# Substitutions in an antibody Fv against a DUF6894 family protein

The target, a DUF6894 family protein from Phyllobacteriaceae: MPRYFFHVAGECARTAANSDIELPDPNAAWSEAITTCGEMIKDLDGTLPIGTDWKMEVADDDGPIFVISVRSARLR

The starting antibody Fv: VH: EVKLVESGEGLVKPGGSLKLSCAASGFTFSDYRMSWVRQTPEKRLDWVAYIYRGVGLAYYADTVKGRFTISRDNARNTLYLQMSSLKSEDTAMYYCTRVEKLEKTFIMDVWGTGTTVTVSS VL: DIVMTQSQKFMSTSVGDRVSVTCKASQNILSKLAWYQQKSGQSPKVVIYSASNRYSGVPDRFTGSGSGTDFTLTISNVQSEDLAEYFCHQSYDFPWTFGGGTKLEIK

In silico complex, binder last:
Amino acid sequence: MPRYFFHVAGECARTAANSDIELPDPNAAWSEAITTCGEMIKDLDGTLPIGTDWKMEVADDDGPIFVISVRSARLR
Amino acid sequence: EVKLVESGEGLVKPGGSLKLSCAASGFTFSDYRMSWVRQTPEKRLDWVAYIYRGVGLAYYADTVKGRFTISRDNARNTLYLQMSSLKSEDTAMYYCTRVEKLEKTFIMDVWGTGTTVTVSS
Amino acid sequence: DIVMTQSQKFMSTSVGDRVSVTCKASQNILSKLAWYQQKSGQSPKVVIYSASNRYSGVPDRFTGSGSGTDFTLTISNVQSEDLAEYFCHQSYDFPWTFGGGTKLEIK
């Protein structure tokens, strides 16, 4: 199975060390990324600051494939 | 019965390496986040590492970052801790823990029996 | 890093008494605090989560209180089986940290 690499960067004050994982295809990697991002946001229990900008990048051996960006802004 | 059993105990010299394993049974392993916690000879509890369910995204204590790698094999219901560049201060009983979130608090609701790592000359 | 301080390392009490174990966080952690009990020769077990909620199977004599920075585990009508070390733990932010522990002795 192909290998995928997950990395979190941005204004989250945490340092993450990512493990690579074998998944069947890019759709599976995307689904895992969505699920994990949702868990990270839910874990904040509504305390995500307005103006936050962080991202999860997914890559394979050829480089980056996907990004999920979490951004919040006050519009008024 | 929900159970976690660690293995891989050892006596190693400073700079050495050791891999710990944790066998899980009695629950759907892939549904749970997992963690390693160690207890020093002075009985202090130190959180070591935490891993998400399926993508291998992980967090580490600063004292082990770059030296330890947490990983999991959901098909084998097994959690791992690869330790390298070991130091005497890594001497401890290492516990595998299941992580649960209850009412906005993360807890370790299941603990293994522990496995001993000793680092000395 | 969030420092969790249990200023009392040892406490001595008698069966039937009421005892309080304190824990102070170096910053506001809301109510993201748990209490763990460890009896000699055993792995820790969670007794209180979210500062004040009893975990399943924990006797009513265990109560947790506090929020923000100051937290208390109270054991009413202390029993001999409550002989253990008690640790607070914050899960507000990584790295997760424990207090130094409070060992309860029963006379």

The target's site includes helical residues E32, A33, T36, E39, M40, K42 and D43, strand residues F6, V8, S19, I21 and M56, and loop residues T15 to N18 and D45. Antibody residues are marked HC (heavy chain) or LC (light chain) and numbered sequentially along each chain; unmarked residues are the target's.

All structures and binding outcomes here are computed, and none has been measured. Each mutant is built from and compared with the reference, the best design so far.

## HC L102->E + LC F94->Y

HC L102 in CDR-H3 has no steady target contact, and LC F94 in CDR-L3 grazes R14. With both substitutions, would you predict a stronger or weaker binder?

Neither; predicted binding is comparable, and the reference stays. Neither new side chain holds a contact, which suggests they contribute little in this pose.

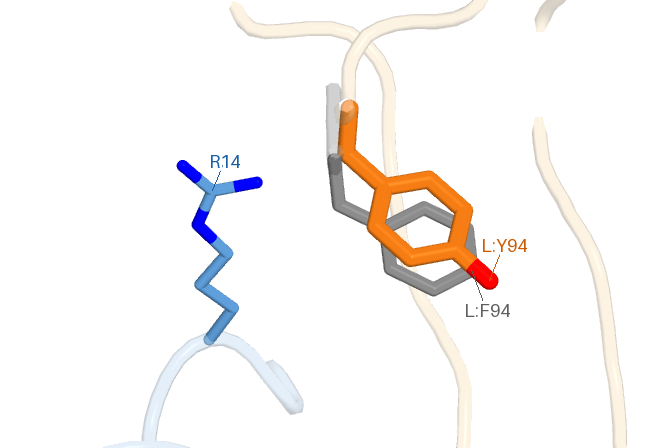
LC F94->Y beside R14, with the old side chain gray, the new one orange and the target blue. In every panel, a dashed line is a polar contact in that particular model; only those that persist from model to model count as bonds in the text.

## HC A58->W

HC A58 in CDR-H2 brushes T15, A16 and A17. Should the tryptophan mutant be considered a gain-of-binding variant?

No, it is predicted to lose binding and is dropped. The model finds no reliable pose. A broad, rigid ring may fit poorly beside this target loop.

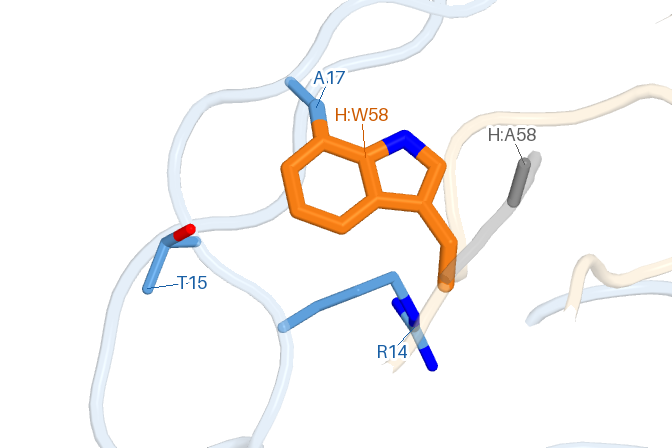
HC A58->W with R14, T15 and A17.

## HC R33->E + HC V55->Q + HC A58->F

HC R33 in CDR-H1 forms a salt bridge with D43. In CDR-H2, HC V55 rests against F6, E32 and T36, and HC A58 skims the T15 loop. Do these substitutions tighten or loosen the modelled complex?

They loosen it greatly, leaving no dependable pose, and are discarded. Reversing the charge opposite D43, making a hydrophobic contact polar and adding a ring could each hurt, but their effects cannot be separated.

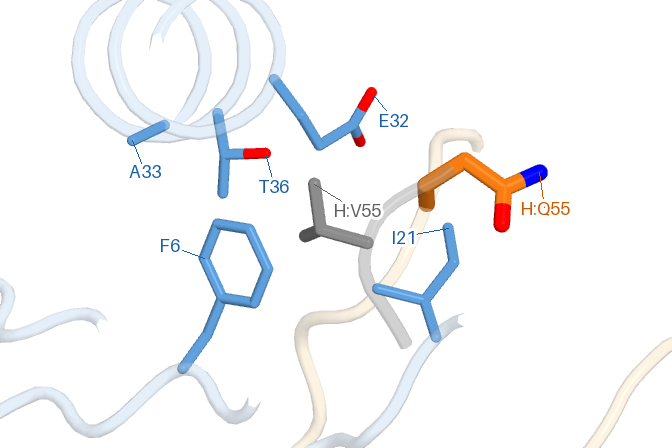
HC V55->Q with F6, I21, E32, A33 and T36.

## HC L57->F + HC K104->R

HC L57 in CDR-H2 contacts V8 and T36, while HC K104 in CDR-H3 lies against D45. Is this mutant predicted to bind less well than the reference?

No, it is predicted to bind better and becomes the reference. HC F57 keeps the leucine's contacts and adds F6, M40 and M56, while HC R104 still lies against D45. HC V55 trades its packing for I21 and a backbone hydrogen bond to N18. Fuller coverage of the hydrophobic patch is a plausible cause, though neither substitution is tested alone.

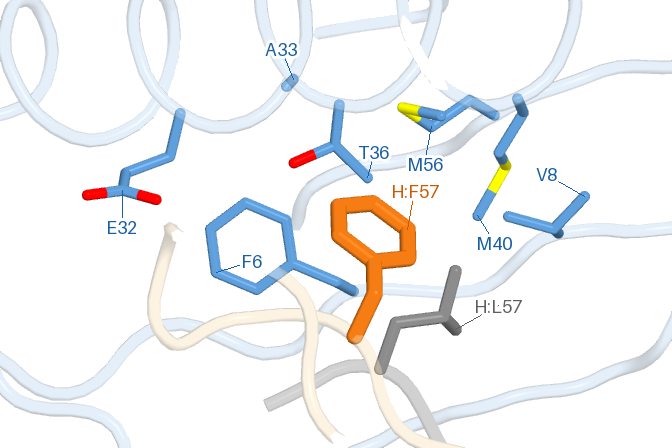
HC L57->F with F6, V8, T36, M40 and M56.

## HC Y52->S

HC Y52 in CDR-H2 lies along the target's helix at T36, E39 and M40. Is serine worth having here?

Probably not; binding is predicted to fall, so the reference stands. Serine only grazes E39, the pose shifts, and the HC K101 salt bridge with D45 disappears. This position seems to need a side chain long enough to reach the helix.

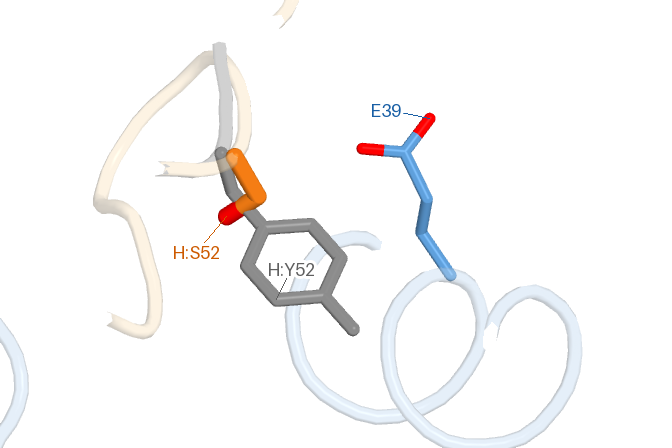
HC Y52->S with E39, the old binder laid onto the new pose.

## HC Y59->R

HC Y59 in CDR-H2 leans on R14. With arginine in its place, would you expect stronger or weaker binding?

Weaker, in the prediction, and the tyrosine stays. HC R59 touches R14 and A17 and hydrogen-bonds to T15, but LC D93 loses its salt bridge with R14. Placing a positive charge against the target's arginine may cost more than the new contacts repay.

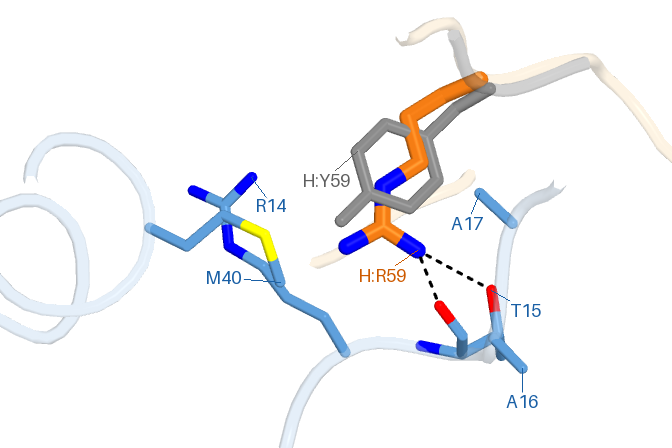
HC Y59->R with R14, T15, A16 and A17.

## HC Y52->H + HC F57->V + HC F106->N

HC Y52 covers T36, E39 and M40, HC F57 fills the hydrophobic patch, and HC F106 in CDR-H3 sits against D43. Does replacing all three rings give a gain-of-binding variant?

No, it loses predicted binding and is set aside. In a shifted pose, HC H52 trades T36 for D43, HC V57 no longer reaches F6 or M56, and HC N106 hydrogen-bonds to the D43 backbone. Reduced hydrophobic packing may be responsible, but no single substitution can be blamed.

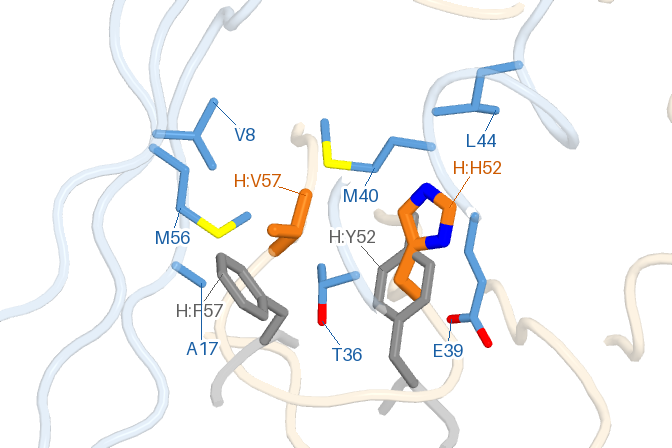
HC F57->V + HC Y52->H with V8, T36, E39, M40 and M56.

## HC K101->E

HC K101 in CDR-H3 hydrogen-bonds to the D43 backbone and forms a salt bridge with D45. In the model, does glutamate tighten or loosen the complex?

It loosens the modelled complex, so the lysine is kept. HC E101 pairs with K42 but loses the lysine's interactions. A carboxylate cannot donate a hydrogen bond to a backbone carbonyl, and nearby D43 and D45 probably repel it.

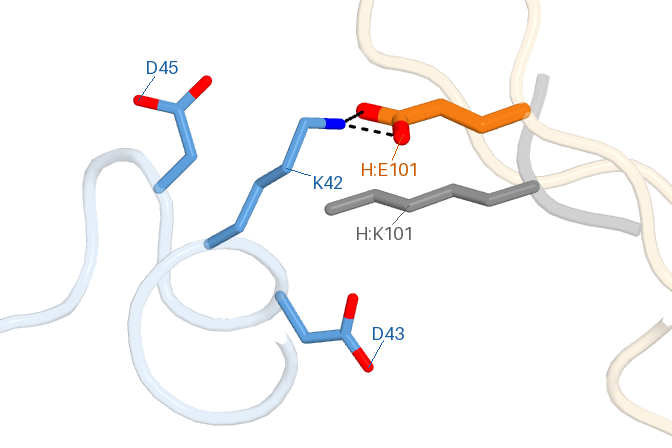
HC K101->E with K42, D43 and D45.

## HC Y50->L + HC F57->Q

HC Y50 in CDR-H2 lightly touches D43, and HC F57 contacts F6, V8, T36, M40 and M56. Is this mutant expected to bind less well than the reference?

Yes, far less well by prediction, and it is dropped. No trustworthy pose emerges. A polar amide is probably a poor match for the hydrophobic patch, although losing HC Y50 could also matter.

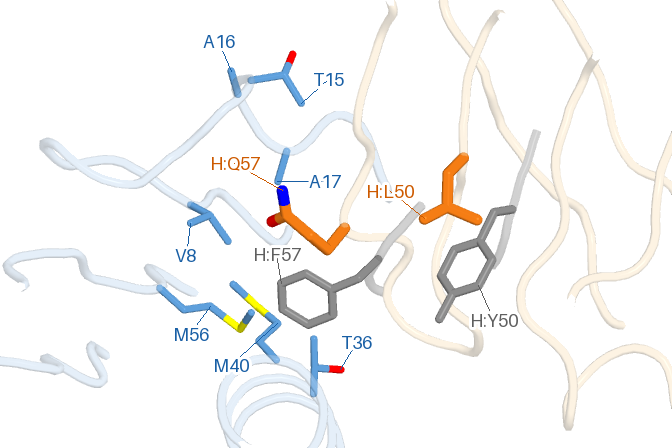
HC F57->Q + HC Y50->L with V8, T36, M40 and M56.

## HC I51->L + HC Y52->K

In CDR-H2, HC I51 brushes N18 and HC Y52 lies over T36, E39 and M40. Is this pair of substitutions worth making?

Probably not; predicted binding falls, and the reference holds. HC K52 forms salt bridges with E39 and D43 and touches M40, while HC L51 has no steady contact. These favorable-looking contacts do not explain the loss, which could come from either substitution.

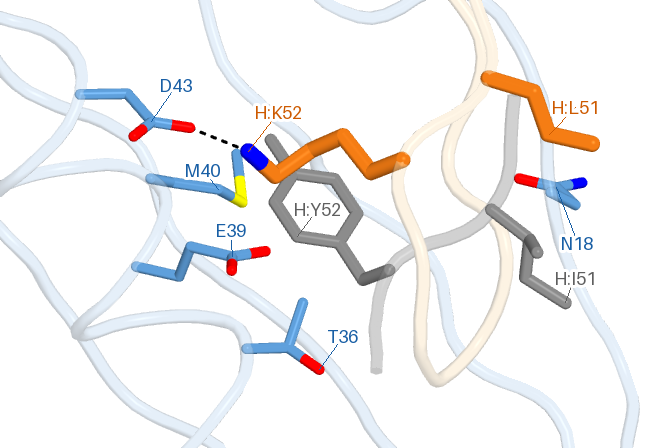
HC Y52->K + HC I51->L with N18, T36, E39, M40 and D43.

## HC Y52->G + HC A58->E + HC K101->I

HC Y52 rests on the helix, HC A58 skims A16 and N18, and HC K101 engages D43 and D45. Would these substitutions make a stronger or weaker predicted binder?

Much weaker, and the mutant is discarded. The model cannot place it reliably. It removes a side chain from the helix and a positive charge from beside the aspartates while adding a negative charge, and any of these may contribute.

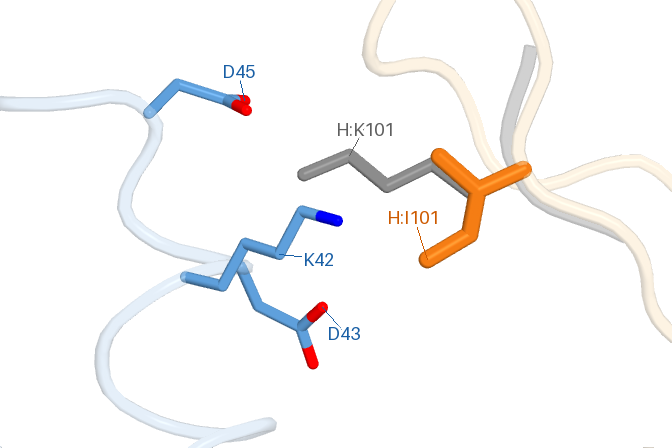
HC K101->I with K42, D43 and D45, the mutant laid onto the earlier design's pose.

## HC G56->M + HC F106->Y + LC F94->Q

HC G56 in CDR-H2 grazes F6, A17, N18, I21 and E32, and HC F106 lies against D43. LC F94 contacts R14, including through a backbone hydrogen bond. Should this count as a gain-of-binding variant?

No, it is predicted to lose binding and is not kept. HC M56 packs against F6, N18 through I21, and E32. HC Y106 hydrogen-bonds to D43, and LC Q94 lets go of R14. That loss, or strain from replacing a flexible glycine, might outweigh the added packing.

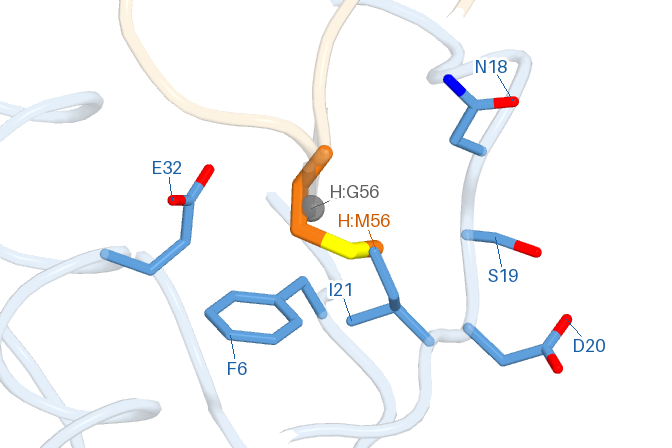
HC G56->M with F6, N18, S19, D20, I21 and E32.

## HC Y52->R

HC Y52 still contacts T36, E39 and M40. Does arginine here tighten or loosen the modelled complex?

It tightens the modelled complex, and this mutant becomes the reference. HC R52 forms salt bridges with E39 and D43 while keeping M40, and HC R33 gains a salt bridge with E39. A long, positive side chain appears to suit this acidic helix. Lysine made similar contacts in a mutant that fared worse, so either arginine's broad guanidinium group matters or HC I51->L masked a benefit.

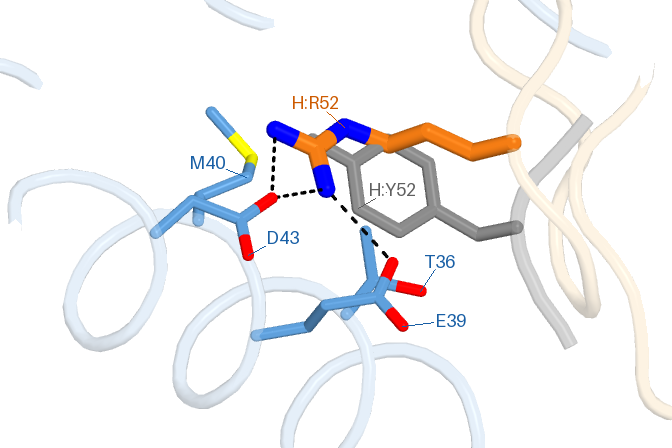
HC Y52->R with T36, E39, M40 and D43.

## HC R52->Y + HC Y59->M

HC R52 pairs with E39 and D43 and touches M40, while HC Y59 now rests on T15. Is this mutant predicted to bind less well than the reference?

Yes, far less well in the model, so the reference stays. HC Y52 returns to T36, E39 and M40 without the salt bridges, and HC M59 still touches T15. Undoing the arginine probably explains part of the drop, and losing the ring of HC Y59 may add to it.

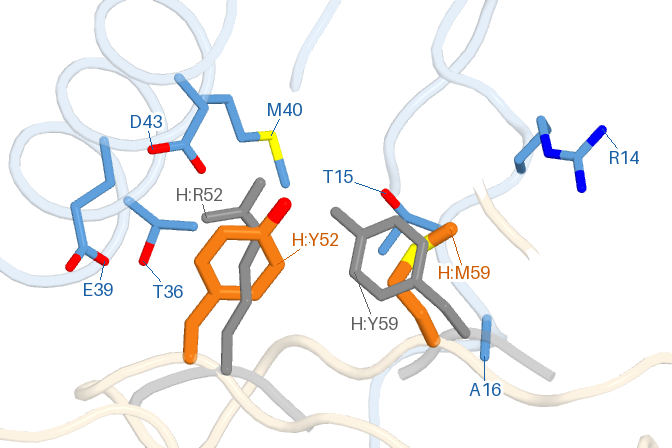
HC R52->Y + HC Y59->M with T15, T36, E39, M40 and D43.

## HC F57->I + HC A58->K + HC V99->T

HC F57 now contacts F6, V8, N18, S19, T36 and M56. HC A58 brushes T15, and HC V99 in CDR-H3 has no steady contact. Are these substitutions worth making?

Probably, yes. A gain in binding is predicted, and this becomes the reference. HC I57 keeps V8 and M56, HC K58 makes a backbone-to-backbone hydrogen bond with A17, and HC T99 stays clear of the target. HC Y59, HC Y60 and LC F94 gain contacts with A16, A17 and T15, respectively, while HC R104 releases D45 and LC D93 releases R14. A closer fit along the T15 loop may explain the gain, though no substitution is isolated.

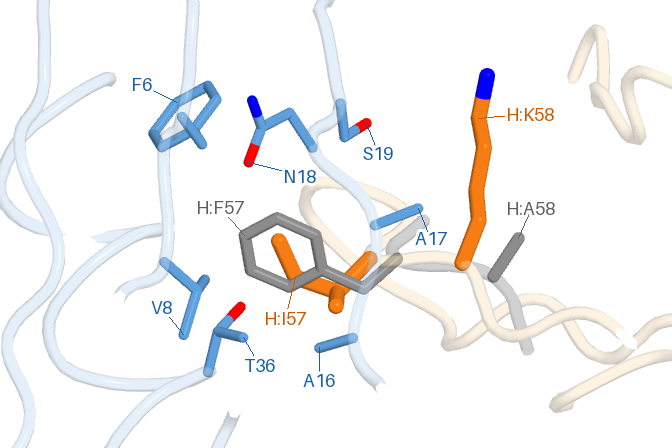
HC F57->I + HC A58->K with F6, V8, A16, A17, N18, S19 and T36.

## HC S30->K + HC G54->R

HC S30 in CDR-H1 has no steady contact, and HC G54 in CDR-H2 grazes I21 and E32. Would you predict a stronger or weaker binder from these substitutions?

Neither; predicted binding is about the same, and the reference stays. HC R54 forms a salt bridge with E32, HC K30 makes no lasting contact, and HC V55 loses T36. The lost packing may offset the new charge pair.

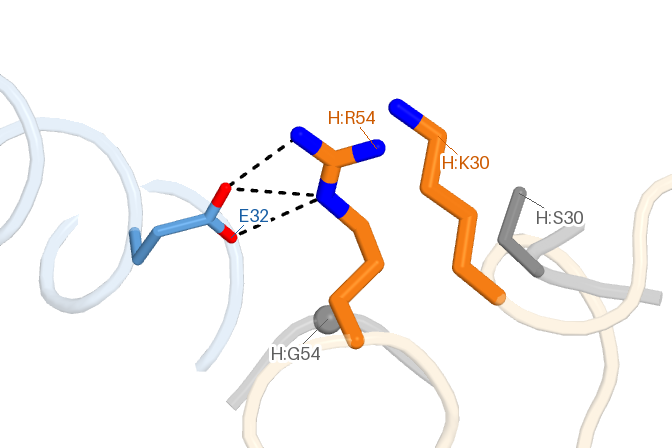
HC G54->R + HC S30->K with E32.

## What this target wants from a binder

The best design carries HC Y52->R + HC L57->I + HC A58->K + HC V99->T + HC K104->R. It has a confidently modelled interface and is predicted to bind far better than the start.

Its sequence: VH: EVKLVESGEGLVKPGGSLKLSCAASGFTFSDYRMSWVRQTPEKRLDWVAYIRRGVGIKYYADTVKGRFTISRDNARNTLYLQMSSLKSEDTAMYYCTRTEKLERTFIMDVWGTGTTVTVSS VL: DIVMTQSQKFMSTSVGDRVSVTCKASQNILSKLAWYQQKSGQSPKVVIYSASNRYSGVPDRFTGSGSGTDFTLTISNVQSEDLAEYFCHQSYDFPWTFGGGTKLEIK

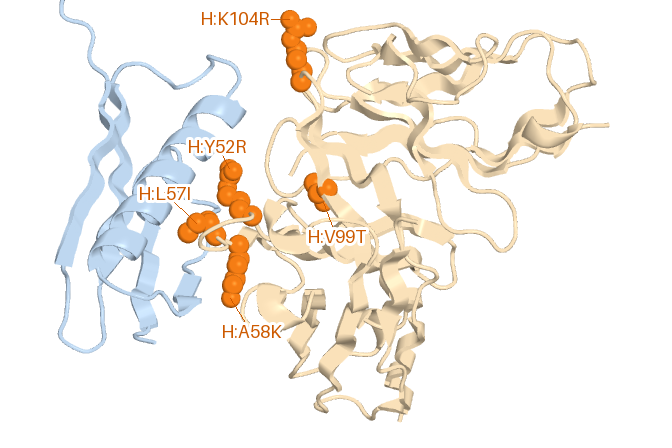
The whole final complex, with the target pale blue, the binder pale orange and side chains that differ from the start as orange spheres.

The predictions favor positive side chains facing the target's acidic residues. HC R33 and HC R52 pair with E39 and D43, HC R53 with E39, and HC K101 and LC K32 with D45. Arginine in place of HC Y52 is the only gain traced to a single substitution.

They also favor hydrophobic side chains on the neighboring patch, with HC V55 against F6, E32 and T36, and HC I57 against V8 and M56. Along the T15 to A17 loop, the modelled fit combines the backbone of HC K58 with the rings of HC Y59, HC Y60 and LC F94.

The predictions disfavor a short side chain in place of HC R52, tryptophan in place of HC K58, arginine in place of HC Y59 and glutamate in place of HC K101. Less certainly, since these come only in combinations, they disfavor an acid in place of HC R33 and polar side chains on the hydrophobic patch. An extra salt bridge or more packing does not by itself ensure better predicted binding.